# Mutations in a minibinder against phage anti-CBASS protein 2

The surface covered by the binder lay on anti-CBASS protein 2 from Pseudomonas phage JBD67. It was made up of helices and of loops near both ends of the target chain, and it presented a mixture of charged, polar and hydrophobic side chains.

Target sequence: MDNQHRKIAGYRELTQDDIDLMNRVKAVGAELLALQAALAGRLSTDLEVKQAAAKASKLAPEHESSPECVELRRFLAAEPLRWAAIAKTDIQTGVMALVRAIAQPEGC

The starting design was a three-helix minibinder of 67 residues: SIEDIVEKIEEILDALEEYPDDQLDELKREARRLIREYRRRGRADRRRVRRLFWQAQDWYLLYIVKR

Co-folded model of the target and the binder:
Amino acid sequence: MDNQHRKIAGYRELTQDDIDLMNRVKAVGAELLALQAALAGRLSTDLEVKQAAAKASKLAPEHESSPECVELRRFLAAEPLRWAAIAKTDIQTGVMALVRAIAQPEGC
Amino acid sequence: SIEDIVEKIEEILDALEEYPDDQLDELKREARRLIREYRRRGRADRRRVRRLFWQAQDWYLLYIVKR
């Protein structure tokens, strides 16, 4: 493959050092996204487990003071799944920004 | 021209056709809808066209440079 992809995106001719740095940025970004995906999966499982434990801890609504219900409320208030989702977007955006800084493509 | 930008978007989408990603798929769907609308009416919202080009270009740069 020659430089066909460079022509489509409208970016300048890159040195080998530019290409190497861009590929390193993409590799580090992919590793961080893999960690984000692992964390999001773990948090989703944690939520399911905590919901089941809180439900099982209740004989009636007045038992919402059980340790399991307290823990579920703590978890929900922290909103860890929301923060993990924010992280995914921020990582992708950061990688795209670094790649754009290297490639310096033509605007429109 | 808007026509030039739309053509660039099409070329980028063609290049990205084999790359699956949920967020990229959303972009592909929106961009294809814009292209169909533009070709029916002969006009499109300039800000929307420019935004989609920048997004498509980001994805192209992200996926296309290979070792």

At each step, a script introduced mutations into the best design so far, termed the reference, and the variant was compared with it. All structures and outcomes were computed predictions, which experiments might not bear out.

## Step 1: Glutamate in place of Asp58, phenylalanine in place of Tyr60

Predicted affinity decreased with these two mutations in binder helix 3. One lengthened an acidic side chain and the other removed a hydroxyl. Neither the starting design nor the variant could be placed reliably on the target, so contacts offered no explanation.

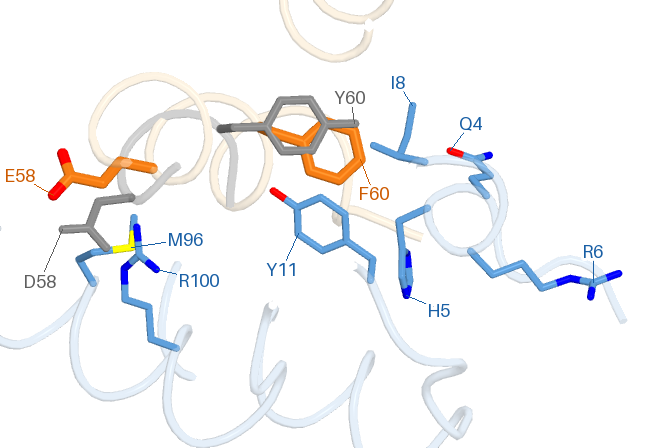
Glutamate in place of Asp58 and phenylalanine in place of Tyr60, with old side chains gray, new ones orange, and target residues including Arg6, Ile8, Tyr11 and Arg100 blue. Dashes in these pictures mark polar contacts in a single prediction; the discussion ignores those that don't recur across predictions.

## Step 2: Valine, phenylalanine, serine and methionine in place of Gln57, Trp59, Tyr60 and Leu61

The variant carrying these four helix 3 mutations scored below the reference. The helix lost aromatic surface, but the binding mode remained uncertain and no single mutation could be blamed.

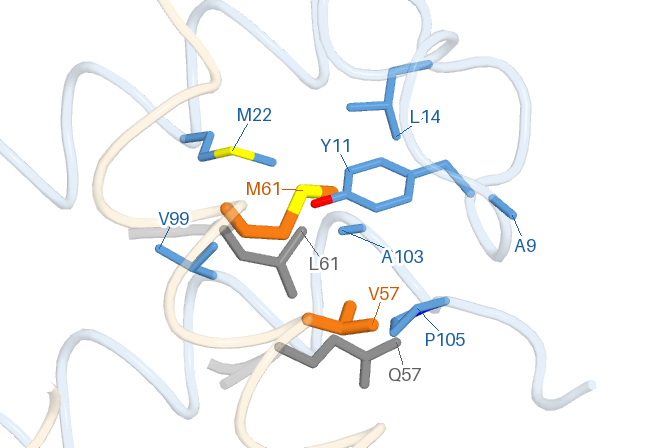
Methionine in place of Leu61 and valine in place of Gln57, with target Tyr11, Val99, Ala103 and Pro105.

## Step 3: Tyrosine in place of Leu61

Predicted affinity was essentially unchanged by tyrosine at this helix 3 position. The larger, aromatic side chain left the binder's placement unresolved, and leucine was kept.

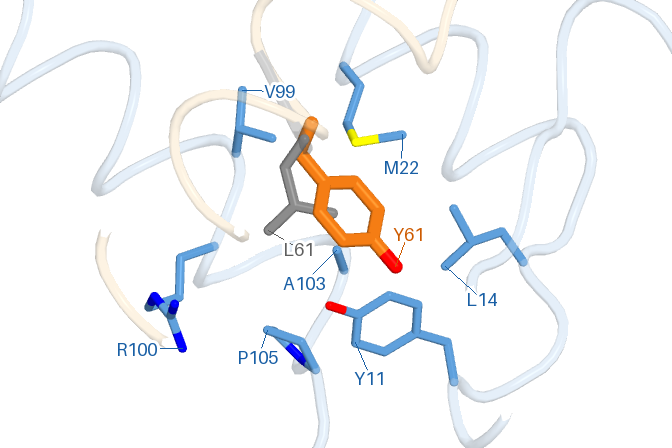
Tyrosine in place of Leu61, with target Tyr11, Met22, Ala103 and Pro105.

## Step 4: Leucine in place of Gln23, isoleucine in place of Tyr63

With these mutations in helices 2 and 3, the design was predicted to bind worse. Both exchanged a side chain capable of hydrogen bonding for a hydrocarbon, but there was no dependable complex from which to interpret the loss. The starting design remained the reference.

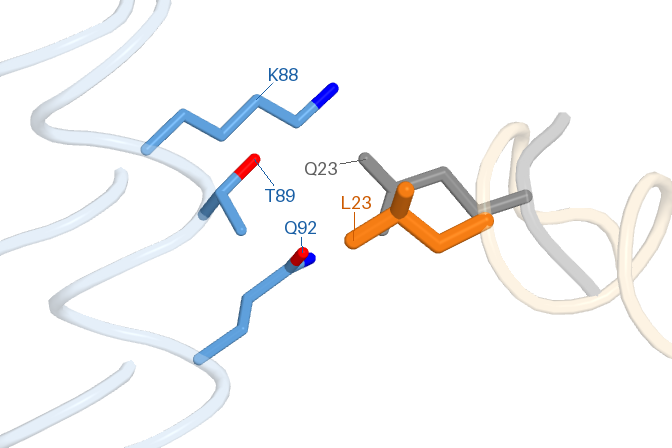
Leucine in place of Gln23, with target Lys88, Thr89 and Gln92.

## Step 5: Asparagine in place of Gln23, tyrosine in place of Lys66

Predicted affinity increased greatly with this pair, and the variant became the reference. The binder now adopted a well-defined position. Its Asn23, in helix 2, formed hydrogen bonds with target Thr89 and Gln92, while its Tyr66, in the C-terminal loop, rested against target Leu14, Ile19 and Met22.

A short amide plausibly suited the polar site, and an aromatic ring probably covered the hydrophobic patch better than a charged lysine could. The two contributions could not be separated.

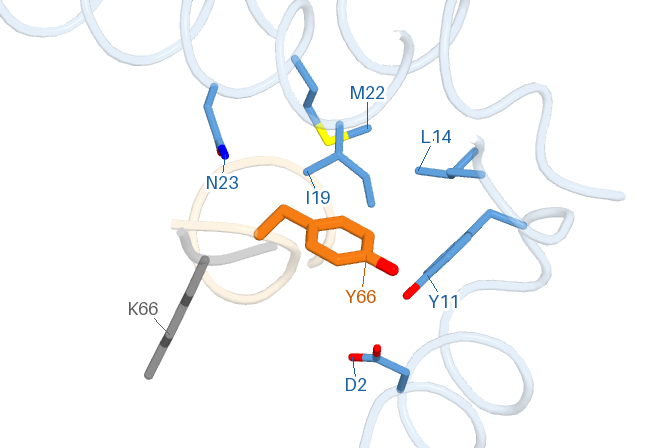
Tyrosine in place of Lys66, with target Leu14, Ile19 and Met22.

## Step 6: Aspartate in place of Asn23

Predicted binding was weaker with aspartate at this helix 2 position, so asparagine stayed. The carboxylate kept the hydrogen bond to target Thr89 but lost the one to Gln92. It also formed a salt bridge with target Lys88, while binder Asp22 lost its own bridge to that lysine. The added charge thus appeared to compete with its neighbor, at the cost of an amide able both to donate and to accept hydrogen bonds.

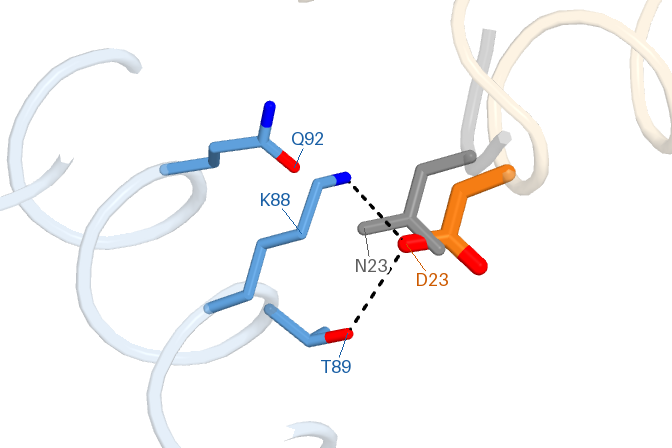
Aspartate in place of Asn23, with target Lys88, Thr89 and Gln92.

## Step 7: Tryptophan in place of Leu62

The design with tryptophan at this helix 3 position was predicted to bind better and was carried forward. Leucine had contacted target Val95 and Met96, with a hydrogen bond from its backbone to target Lys26. Tryptophan preserved these interactions and also lay against target Lys26, Ala30 and Leu33. The broad indole probably filled the space between the target helices more completely.

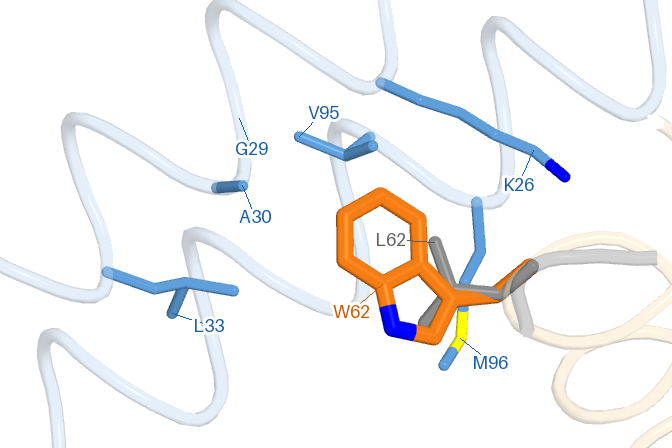
Tryptophan in place of Leu62, with target Lys26, Ala30, Leu33, Val95 and Met96.

## Step 8: Glutamate, valine, arginine and glutamine in place of Arg33, Ile64, Val65 and Arg67

Predicted affinity was higher with these four mutations, and all entered the reference. Binder position 33, in helix 2, made no persistent target contact before or after. Val64, at the end of helix 3, met target Arg6, whereas isoleucine had lacked a steady partner.

In the binder's terminal loop, Val65 had touched target His5 and made a backbone hydrogen bond to target Lys26. Arginine instead lay along target Lys7 and Tyr11 and hydrogen-bonded to the backbone of target Ile8, although this brought its positive charge near that of the lysine. Binder Gln67 gave up a backbone hydrogen bond to target Asn23 and only grazed target Lys26.

Elsewhere, binder Glu11 reached target Ile8 and binder Gln57 engaged target Tyr11, while binder Tyr66 lost contact with target Ile19. Closer engagement of the target's N-terminal segment may have produced the gain, but this step isolated no mutation.

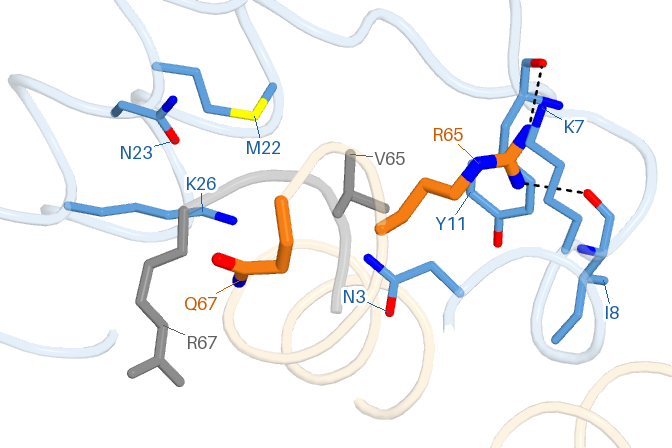
Arginine in place of Val65 and glutamine in place of Arg67, with target Lys7, Ile8, Tyr11, Asn23 and Lys26.

## Step 9: Phenylalanine in place of Ile5

This helix 1 mutation lowered predicted affinity and was discarded. Both side chains contacted target Cys108. However, binder Ile12 lost its contact with target Ile8, and binder Tyr60 exchanged its hydrogen bonds to the backbone of target Arg6 and Ile8 for contacts with target His5. The bulkier ring may have disturbed the fit at a distance, outweighing a new hydrogen bond from binder Arg50 to the target Cys108 backbone.

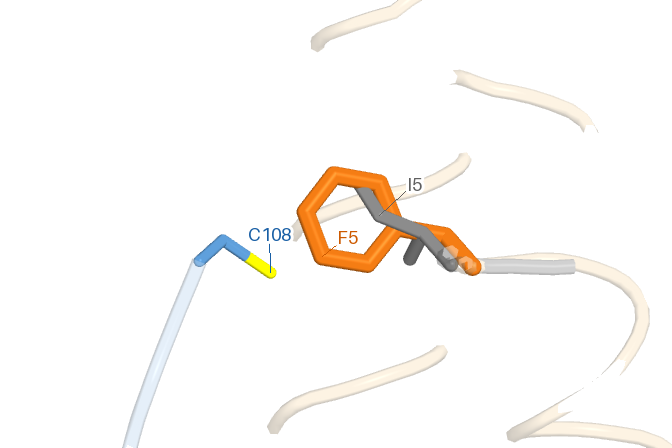
Phenylalanine in place of Ile5, with target Cys108.

## Step 10: Serine in place of Tyr19, phenylalanine in place of Gln57

Predicted binding was far weaker for this double mutant, and the reference was retained. Binder Tyr19, in a loop, had hydrogen-bonded to target Arg6. Binder Gln57, in helix 3, had nestled among target Tyr11, Arg100 and Pro105, with hydrogen bonds to the first two and to the backbone of target Glu106.

The variant had no reliable binding mode. A phenyl ring could not have reproduced the amide's hydrogen bonds, a likely cause of the loss, although shortening residue 19 may also have mattered.

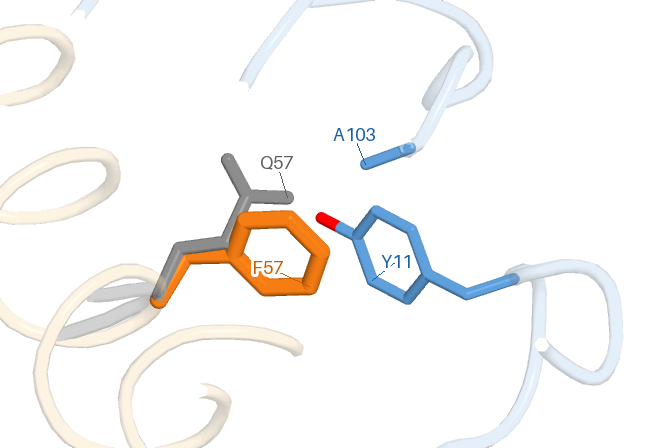
Phenylalanine in place of Gln57, with target Tyr11 and Ala103 and the old binder superimposed on the new pose.

## Step 11: Threonine in place of Gln67

Threonine at the binder's C terminus scored about level with the reference and was not adopted. Like glutamine, it merely brushed target Lys26. Other contacts shifted with no net effect: binder Tyr66, for example, gained packing against target Arg12, while binder Arg65 lost packing against target Lys7. Position 67 appeared to be peripheral.

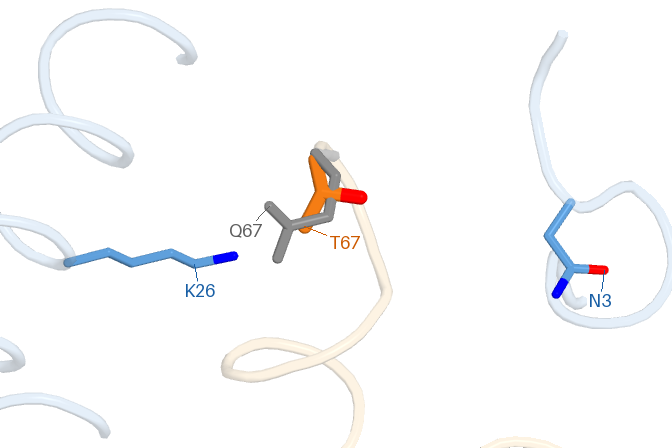
Threonine in place of Gln67, with target Asn3 and Lys26.

## Step 12: Glutamine, tyrosine, tyrosine and methionine in place of Asp22, Arg50, Asp58 and Trp59

Predicted affinity decreased sharply, and none of the four mutations was kept. In binder helix 2, Asp22 had formed a salt bridge with target Lys88. In binder helix 3, Arg50 had touched target Cys108, Asp58 had paired with target Arg100 while contacting target Met96, and Trp59 had covered target Gln92 and Met96.

The variant could no longer be positioned with confidence. Removing the acidic partners of two basic target residues, together with a large ring, probably accounted for this, though the share of each mutation was unknown.

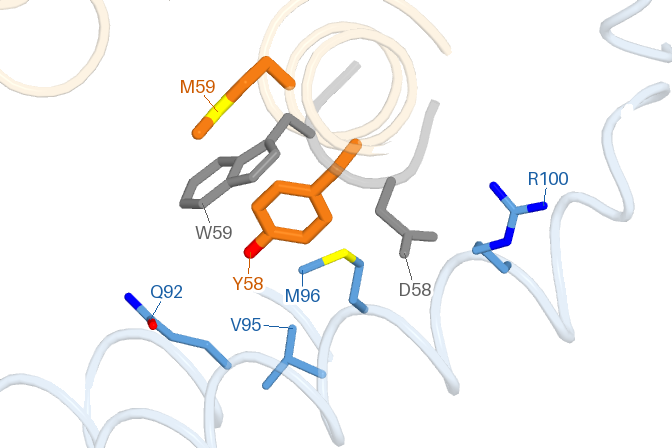
Tyrosine in place of Asp58 and methionine in place of Trp59, with target Gln92, Val95, Met96 and Arg100.

## Step 13: Lysine in place of both Arg50 and Tyr66

The variant with two new lysines scored far below the reference and was set aside. Binder Lys50, in helix 3, still contacted target Cys108. Binder Lys66 found no lasting partner, whereas tyrosine had packed against target Leu14 and Met22 and hydrogen-bonded to the target Arg12 backbone. Among other shifts, binder Gln57 moved from target Tyr11 to Ala9.

Uncovering the hydrophobic patch seemed the likelier cause, consistent with step 5, but position 66 was not mutated alone in either step.

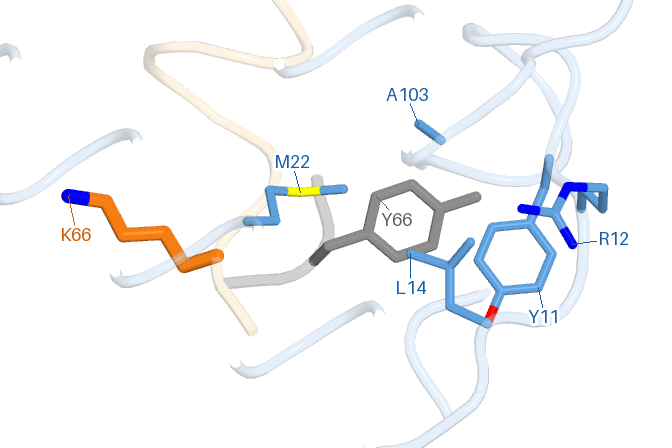
Lysine in place of Tyr66, with target Tyr11, Arg12, Leu14 and Met22.

## Step 14: Valine in place of Arg65

Predicted affinity was lower when this loop position reverted to valine, so arginine was retained. Valine still touched target Tyr11 and regained the backbone hydrogen bond to target Lys26, but lacked arginine's contacts with target Lys7 and Ile8. Binder Gln57 again lost its hold on target Tyr11.

This single reversion suggested that Arg65 had contributed to the gain in step 8. Its reach and hydrogen bonding apparently outweighed any repulsion from target Lys7.

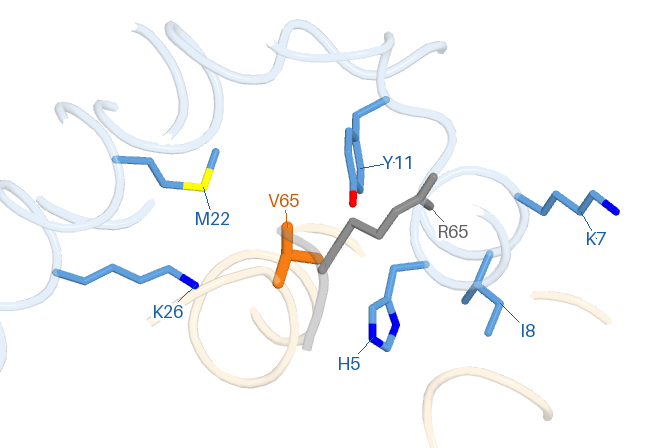
Valine in place of Arg65, with target Lys7, Ile8, Tyr11 and Lys26.

## Step 15: Glutamate in place of Trp62

With glutamate at this helix 3 position, the design was predicted to bind much worse and was rejected. In the reference, tryptophan had lain against target Lys26, Val95 and Met96, whereas the variant had no well-defined placement. Although the lysine offered an opposite charge, the site had accommodated leucine and favored tryptophan, which suggested that it mainly required nonpolar bulk.

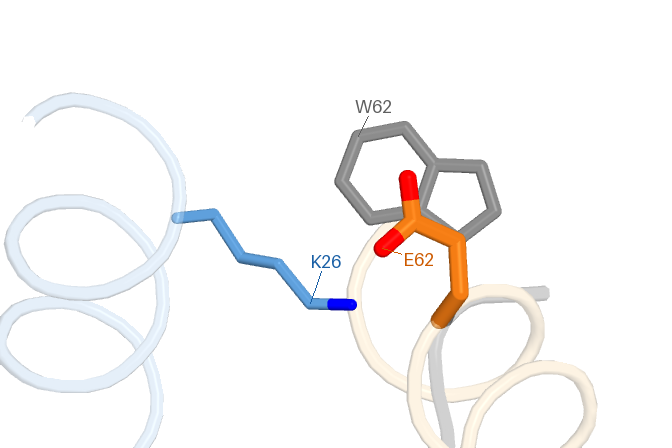
Glutamate in place of Trp62, with target Lys26 and the old binder superimposed on the new pose.

## The resulting design and the target's preferences

The best design was the reference established in step 8. Its predicted affinity was far higher than that of the starting design, and its interface was modelled with confidence. It differed from the start by Asn23, Glu33, Trp62, Val64, Arg65, Tyr66 and Gln67.

Final sequence: SIEDIVEKIEEILDALEEYPDDNLDELKREARELIREYRRRGRADRRRVRRLFWQAQDWYLWYVRYQ

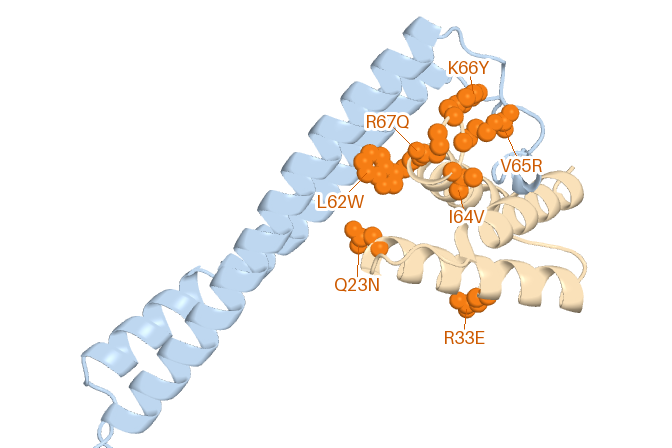
The whole final complex, with the target pale blue, the binder pale orange and side chains that differ from the start shown as orange spheres.

The predictions favored an interface carried by binder helix 3 and the loop after it. Large aromatic side chains suited two hydrophobic patches, with tryptophan at binder position 62 over target Val95 and Met96, and probably tyrosine at 66 over target Leu14 and Met22. A long hydrogen-bond donor, arginine, was preferred to valine at 65. Binder Trp59, Tyr60 and Leu61 supplied further packing.

At the polar sites, the predictions favored a neutral amide at binder position 23, facing target Thr89 and Gln92. Combined mutations also pointed, less directly, to glutamine at 57 and to acids at 22 and 58, opposite target Lys88 and Arg100.

The changes to avoid, as judged by predicted affinity, were charged residues on the hydrophobic patches, an additional acid at 23, aromatic replacements for the polar residues at 57 and 58, and extra bulk at binder position 5.